# Side-chain changes in a nanobody against a PilZ domain protein

The target is a PilZ domain-containing protein from an Acidobacteriota bacterium, and the sequence shown may be just one domain of it.

Target sequence: MTAPAPKRSSRSRRRFPRYQLDIRIVVHVFRAGVNSTVWGRSTVIGQEGIGGTLTGDLEVGEVVGLEFTLPLSRQPTKLRAIVRYKNGFQYGLEFLAMDAMQREAIRRACGILPLSS

Its site combines strand residues, including Arg24, Arg31, Trp39, Thr53, Lys86 and Tyr91, with loop residues Thr55 to Asp57, Glu59, Gly88 and Phe89.

The binder is a 124-residue nanobody, numbered sequentially along its chain rather than by an antibody scheme.

Starting sequence: EVQLVESGGGLVRAGGSLRLSCAASLRTSSYGIYNMGWFRQDPGKEREFVAAISWRDGNPSYPDSVKGRFTISKDNARNAVYLQMNNLKPEDTAVYYCAVKAISIRTGGFANYWGQGTQVTVSS

In silico complex, binder last:
Amino acid sequence: MTAPAPKRSSRSRRRFPRYQLDIRIVVHVFRAGVNSTVWGRSTVIGQEGIGGTLTGDLEVGEVVGLEFTLPLSRQPTKLRAIVRYKNGFQYGLEFLAMDAMQREAIRRACGILPLSS
Amino acid sequence: EVQLVESGGGLVRAGGSLRLSCAASLRTSSYGIYNMGWFRQDPGKEREFVAAISWRDGNPSYPDSVKGRFTISKDNARNAVYLQMNNLKPEDTAVYYCAVKAISIRTGGFANYWGQGTQVTVSS
Repeated sequence: MTAPAPKRSSRSRRRFPRYQLDIRIVVHVFRAGVNSTVWGRSTVIGQEGIGGTLTGDLEVGEVVGLEFTLPLSRQPTKLRAIVRYKNGFQYGLEFLAMDAMQREAIRRACGILPLSS
Repeated sequence: EVQLVESGGGLVRAGGSLRLSCAASLRTSSYGIYNMGWFRQDPGKEREFVAAISWRDGNPSYPDSVKGRFTISKDNARNAVYLQMNNLKPEDTAVYYCAVKAISIRTGGFANYWGQGTQVTVSS
């Protein structure tokens, strides 16, 4: 289940498609000089972010390391993400600083996944 | 600070039903319940989300794998949640853990607490 997207102007339809994806995700949290790991599973992915359920707690606005292996990929995707929302155990994370290869891998995976309702 | 007691697991044939229960004990007045729910874990795998319910508004959430088969409910007076599991499949075999996301009354911060788990086994 995804949280509602923020409202956008009528000239901009900034709500990108979301696709159903149930894969393992690993979140690397760095707080007060201490590294820790939070695990979970995704529920949705889009070109700008990933949503899922996590076993640990994150704060909205927190920047984390994010690791997951996309369909059609042999290697994990590792990138930074920012926590945009949380609702109970569910979180939405927006991807940061993607390179061209990472963007393409996400695009290819989304091309074979069912649209999220 | 928060203690969880699960019950209701067991062995059932495919197509059968089970009802899991979990009660939270808030030993101090420092925390309230924000969300409660259930996760499950297959041997050698990560815990998987099964169901949660918002403590304030009662809105449930489920992954697609259990929608229509599992129902979560709560009893605010008892600080308890229940998971009704219908049309069980062998794939539902796992240890089921109750989870609470507690909110600090003093700081507004969150903390997750877990039960010790109850085994659910679905035979063919």

All structures and binding outcomes here are computational predictions, not experimental measurements. The starting design, initially the best design so far, has no reliable placement on the target.

## S61N

What happens when the binder's CDR2 Ser61 becomes asparagine? The candidate ranks about level with the start and is not adopted. One small polar group replaces another, and the docking remains uncertain.

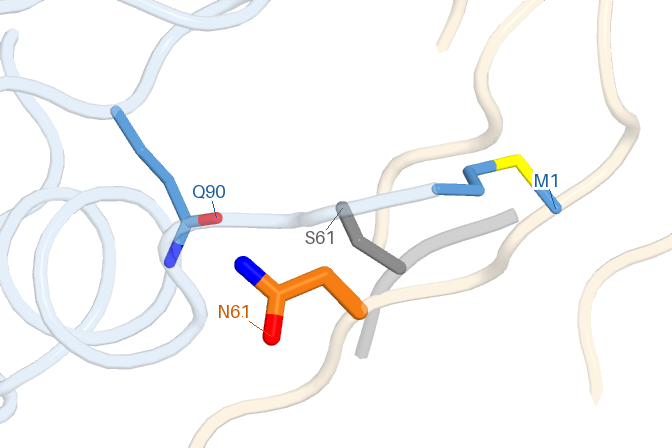
S61N with target Met1 and Gln90, showing the old side chain in gray, the new one in orange and target residues in blue. In every panel, a dashed line is a polar contact in that particular model; the text follows the consensus of the predictions, so the two can differ.

## S61V

How does valine fare at the same position? It ranks worse. Since asparagine is tolerated, the position may prefer a polar side chain, though no dependable contacts support that inference.

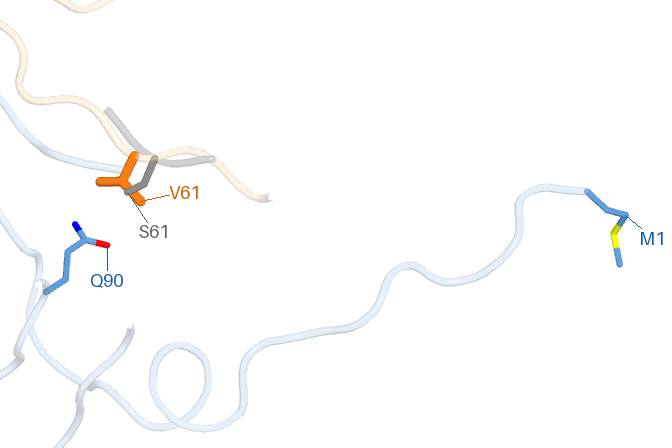
S61V with target Met1 and Gln90.

## G37S

What follows from giving the binder's CDR1 Gly37 a serine side chain? Computed binding goes down. Glycine fits where other residues cannot, so even this small addition may crowd the nanobody's fold.

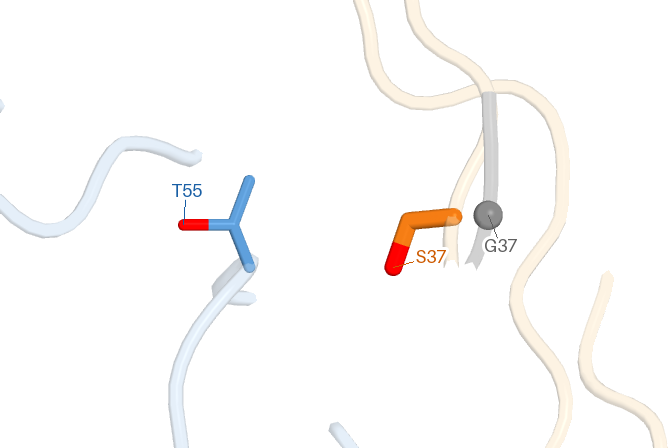
G37S with target Thr55, the old binder overlaid on the new pose.

## K101R

Can arginine stand in for the binder's CDR3 Lys101? The change is computed to be unfavorable. The positive charge survives in a larger, flatter group, but neither version docks clearly enough to explain the difference.

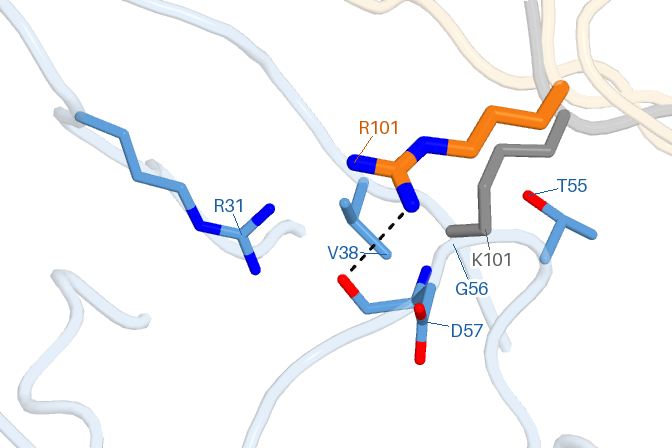
K101R with target Arg31, Val38 and Thr55 to Asp57, the old binder overlaid on the new pose.

## A52I

What does isoleucine do in place of the binder's CDR2 Ala52? The candidate ranks worse. A methyl group grows into a branched hydrocarbon, and the nanobody still finds no settled position.

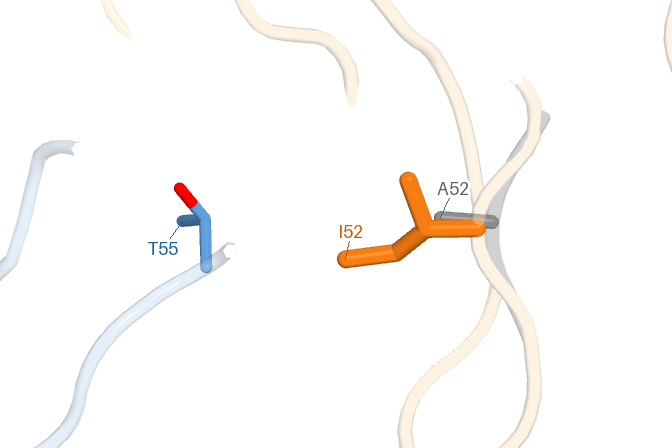
A52I with target Thr55, the old binder overlaid on the new pose.

## G37E

How does binder position 37 respond to glutamate? Computed binding falls. Glutamate adds both bulk and charge, but uncharged serine also loses, so charge is unlikely to be the whole reason.

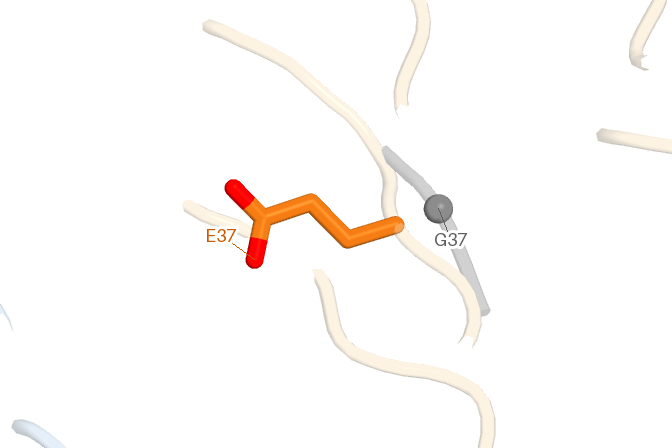
G37E with the old binder overlaid on the new pose and no target residue close enough to draw.

## P60D

What if the binder's CDR2 Pro60 becomes aspartate? The ranking is essentially unchanged, and proline stays. Trading a rigid ring for a negative charge leaves the placement unresolved.

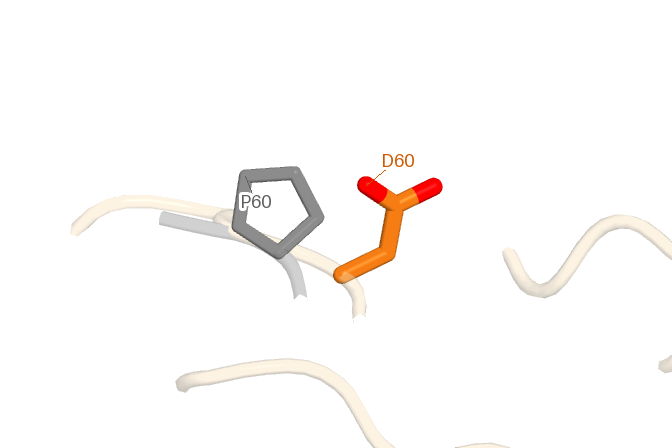
P60D, with no target residue close enough to draw.

## N35L

How does leucine compare with the binder's CDR1 Asn35? It is computed to be unfavorable. Leucine is similar in size but cannot hydrogen-bond through its side chain; whether that is the cause is unclear without a trustworthy pose.

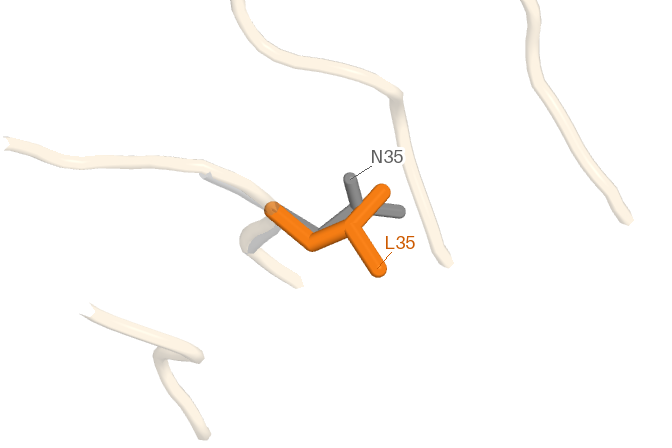
N35L with the old binder overlaid on the new pose and no target residue close enough to draw.

## N112P

What does proline do at the binder's CDR3 Asn112? This candidate ranks worse. Proline restricts the backbone and removes both its NH and the polar side chain, any of which could matter in this still undocked design.

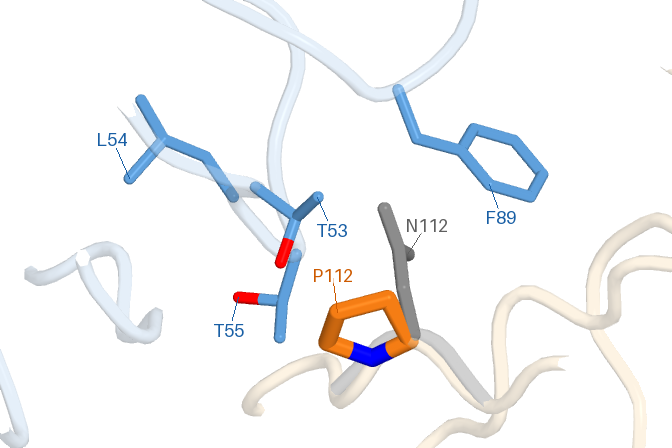
N112P with target Thr53, Leu54, Thr55 and Phe89, the old binder overlaid on the new pose.

## K101V

What happens when the binder's Lys101 becomes valine? Computed binding goes down. Valine gives up both reach and charge. Taken with the arginine result, this suggests that the position needs lysine's shape as well as, perhaps, its charge.

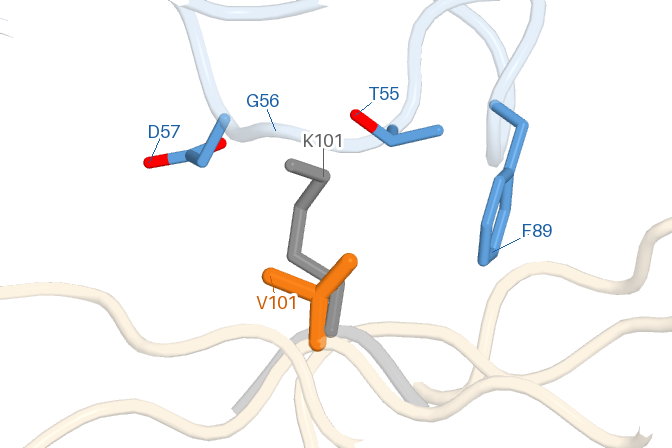
K101V with target Thr55, Gly56, Asp57 and Phe89, the old binder overlaid on the new pose.

## A52F

How does an aromatic ring fare at binder position 52? Phenylalanine ranks worse than alanine. As with isoleucine, limited space is a plausible reason, although the placement is too uncertain to show it.

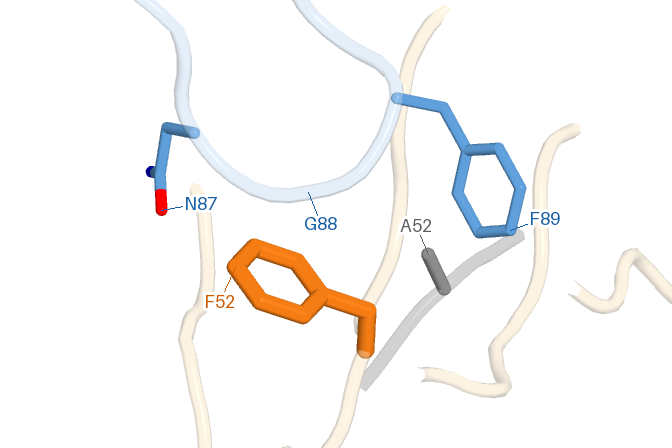
A52F with target Asn87, Gly88 and Phe89.

## G37Y

What about tyrosine at the binder's Gly37? The change is computed to be unfavorable. Its ring and hydroxyl offer packing and hydrogen bonding, yet no credible interface emerges.

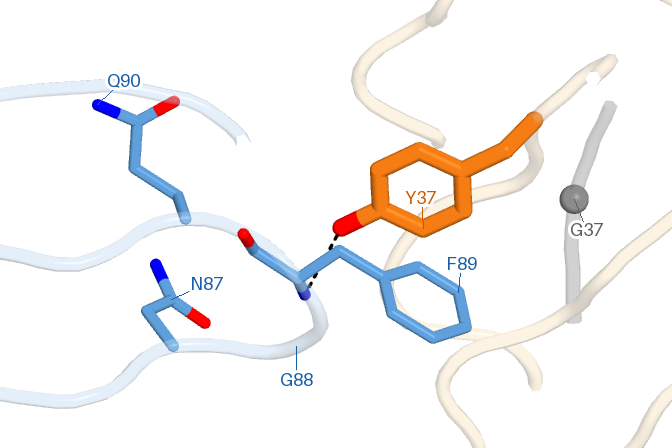
G37Y with target Asn87, Gly88, Phe89 and Gln90.

## G37W

And tryptophan at that position? It ranks worse, and the best design so far remains the start. Small, acidic and aromatic replacements all lose, suggesting that position 37 has little room for a side chain.

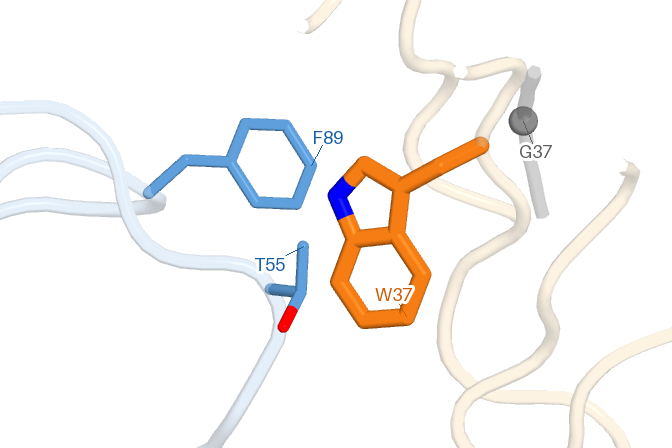
G37W with target Thr55 and Phe89, the old binder overlaid on the new pose.

## N112T

What does threonine do at the binder's Asn112? Computed binding goes up, and this candidate becomes the best design so far.

The asparagine version has no reliable contacts to compare, but the nanobody now takes a defined position. Thr112 hydrogen-bonds to the target's loop residue Asp57 through both side chain and backbone. A short side chain holds its hydroxyl near the main chain, which probably lets both engage the same acidic residue. Proline offers neither donor, consistent with its poorer ranking.

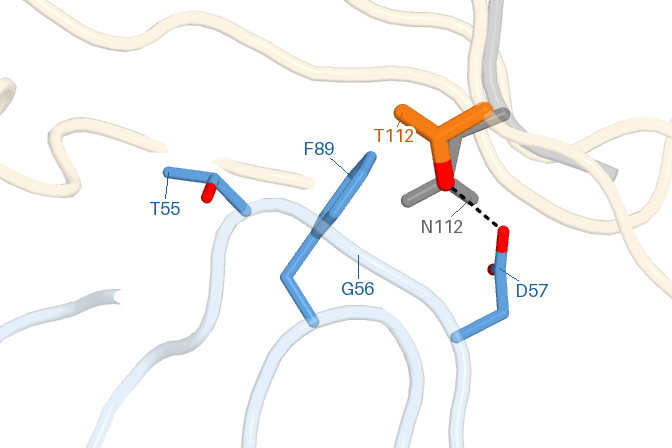
N112T with target Thr55, Gly56, Asp57 and Phe89.

## F110T

With Thr112 in place, what follows from changing the binder's CDR3 Phe110 to threonine? The candidate ranks far better, and the change is carried forward.

Phe110 rests against the target's Asp57, a nonpolar ring beside a charged group. Thr110 hydrogen-bonds to that aspartate instead. CDR1 also gains contacts: the binder's Tyr34 lies against the target's Gly88 and hydrogen-bonds to its backbone, while the binder's Asn35 meets the target's Phe89. The large gain plausibly combines a better partner for Asp57 with closer seating against the neighboring loop.

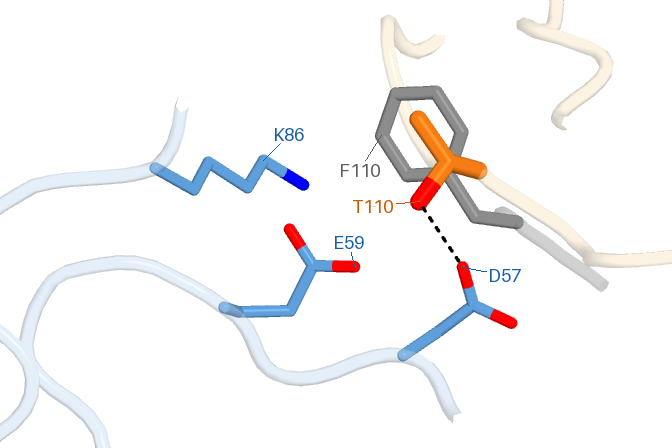
F110T with target Asp57, Glu59 and Lys86.

## G109R

How does arginine fare at the binder's CDR3 Gly109, alongside both threonines? The change is computed to be favorable and joins the best design so far.

Gly109 only grazes the target's Glu59, whereas Arg109 lies against it, and the backbone of the binder's Thr110 gains a hydrogen bond to that glutamate. Arg109 also comes near the target's Arg31, a potentially repulsive pairing. The fuller engagement of Glu59 seems to outweigh that cost, though no salt bridge to it appears.

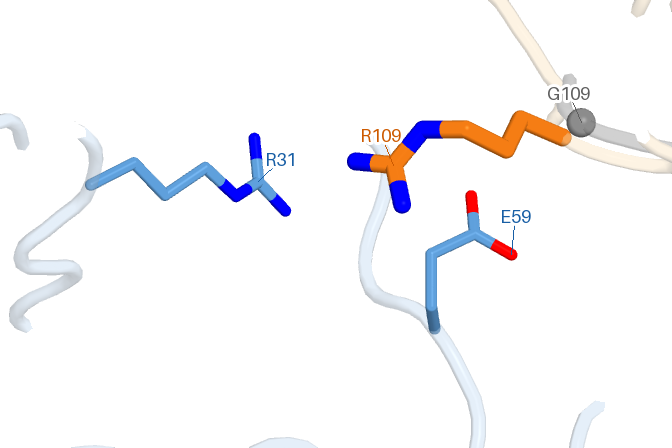
G109R with target Arg31 and Glu59.

## A52I on the N112T + F110T + G109R design

What does isoleucine do at the binder's Ala52 in this setting? Computed binding drops sharply, and alanine stays.

Both residues touch the target's Phe89, so the differences lie elsewhere. The binder's Tyr34 loses its hydrogen bond to the Gly88 backbone, and instead contacts and hydrogen-bonds to the target's Asn87. The binder's Thr112 newly meets Phe89. The larger side chain appears to shift how this loop sits against the nanobody, and the new contacts do not compensate.

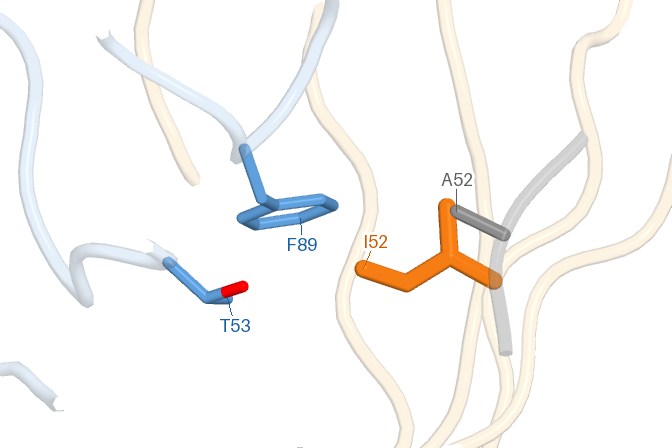
A52I with target Thr53 and Phe89.

## A52T

How does threonine compare with alanine there? It ranks far worse and is not kept.

Thr52 retains the contact with the target's Phe89, and the binder's Thr112 again reaches that ring, but the Thr110 backbone loses its hydrogen bond to the target's Glu59. Polar and nonpolar replacements both lose at position 52, and all are larger than alanine, so size is the likeliest shared cause.

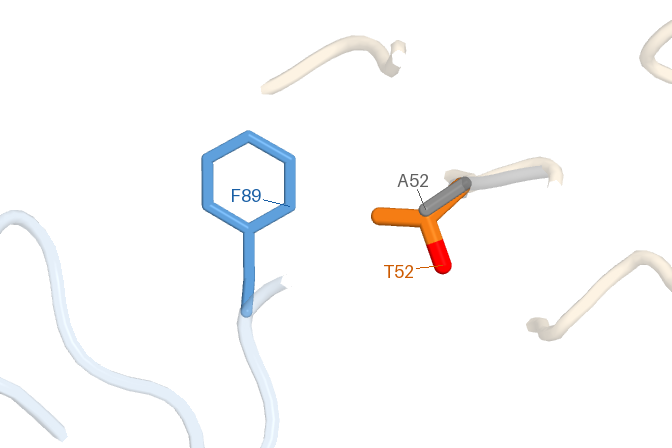
A52T with target Phe89.

## The resulting design

The best design overall carries N112T + F110T + G109R, all in CDR3. It ranks far better than the start, and its interface is predicted with confidence.

Final sequence: EVQLVESGGGLVRAGGSLRLSCAASLRTSSYGIYNMGWFRQDPGKEREFVAAISWRDGNPSYPDSVKGRFTISKDNARNAVYLQMNNLKPEDTAVYYCAVKAISIRTGRTATYWGQGTQVTVSS

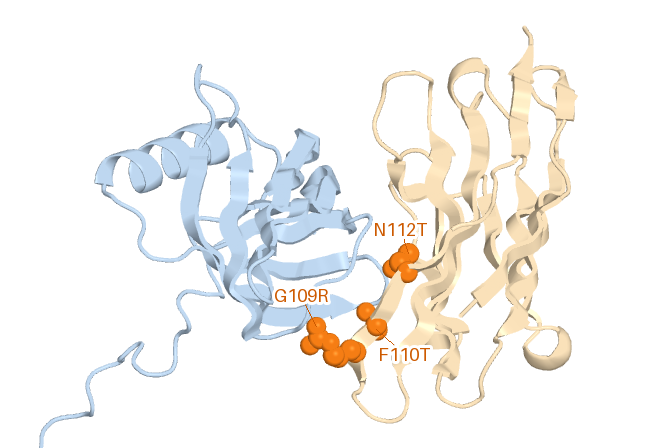
The final complex, with the target in pale blue, the binder in pale orange and side chains that differ from the start as orange spheres.

## What this target wants from a binder

The predictions favor short hydrogen-bond donors around the target's Asp57, supplied by threonines at binder positions 110 and 112. Thr110 also bonds to the target's Lys86 and, through its backbone, Glu59. Arginine at 109 is favored beside Glu59 despite the nearby Arg31.

The binder's Lys101 links both target loops, forming a salt bridge with Asp57, hydrogen-bonding to the Gly56 backbone and Tyr91, and lying against Gly88 and Phe89. The target's Phe89 is also met by the binder's Asn35, Phe39, Ala52 and Ala99, while Tyr34 holds the Gly88 backbone.

The framework contributes too, though these positions go untested. The binder's Phe39, Phe49 and Trp114 cover the target's Thr53 and Thr55, and its Glu46 pairs with Arg24 and rests against Trp39.

Above all, the predictions favor keeping position 52 as small as alanine and avoiding phenylalanine at 110. On the weaker evidence of candidates with uncertain docking, they also favor keeping Gly37, Asn35 and Lys101, and avoiding valine at 61 and proline at 112.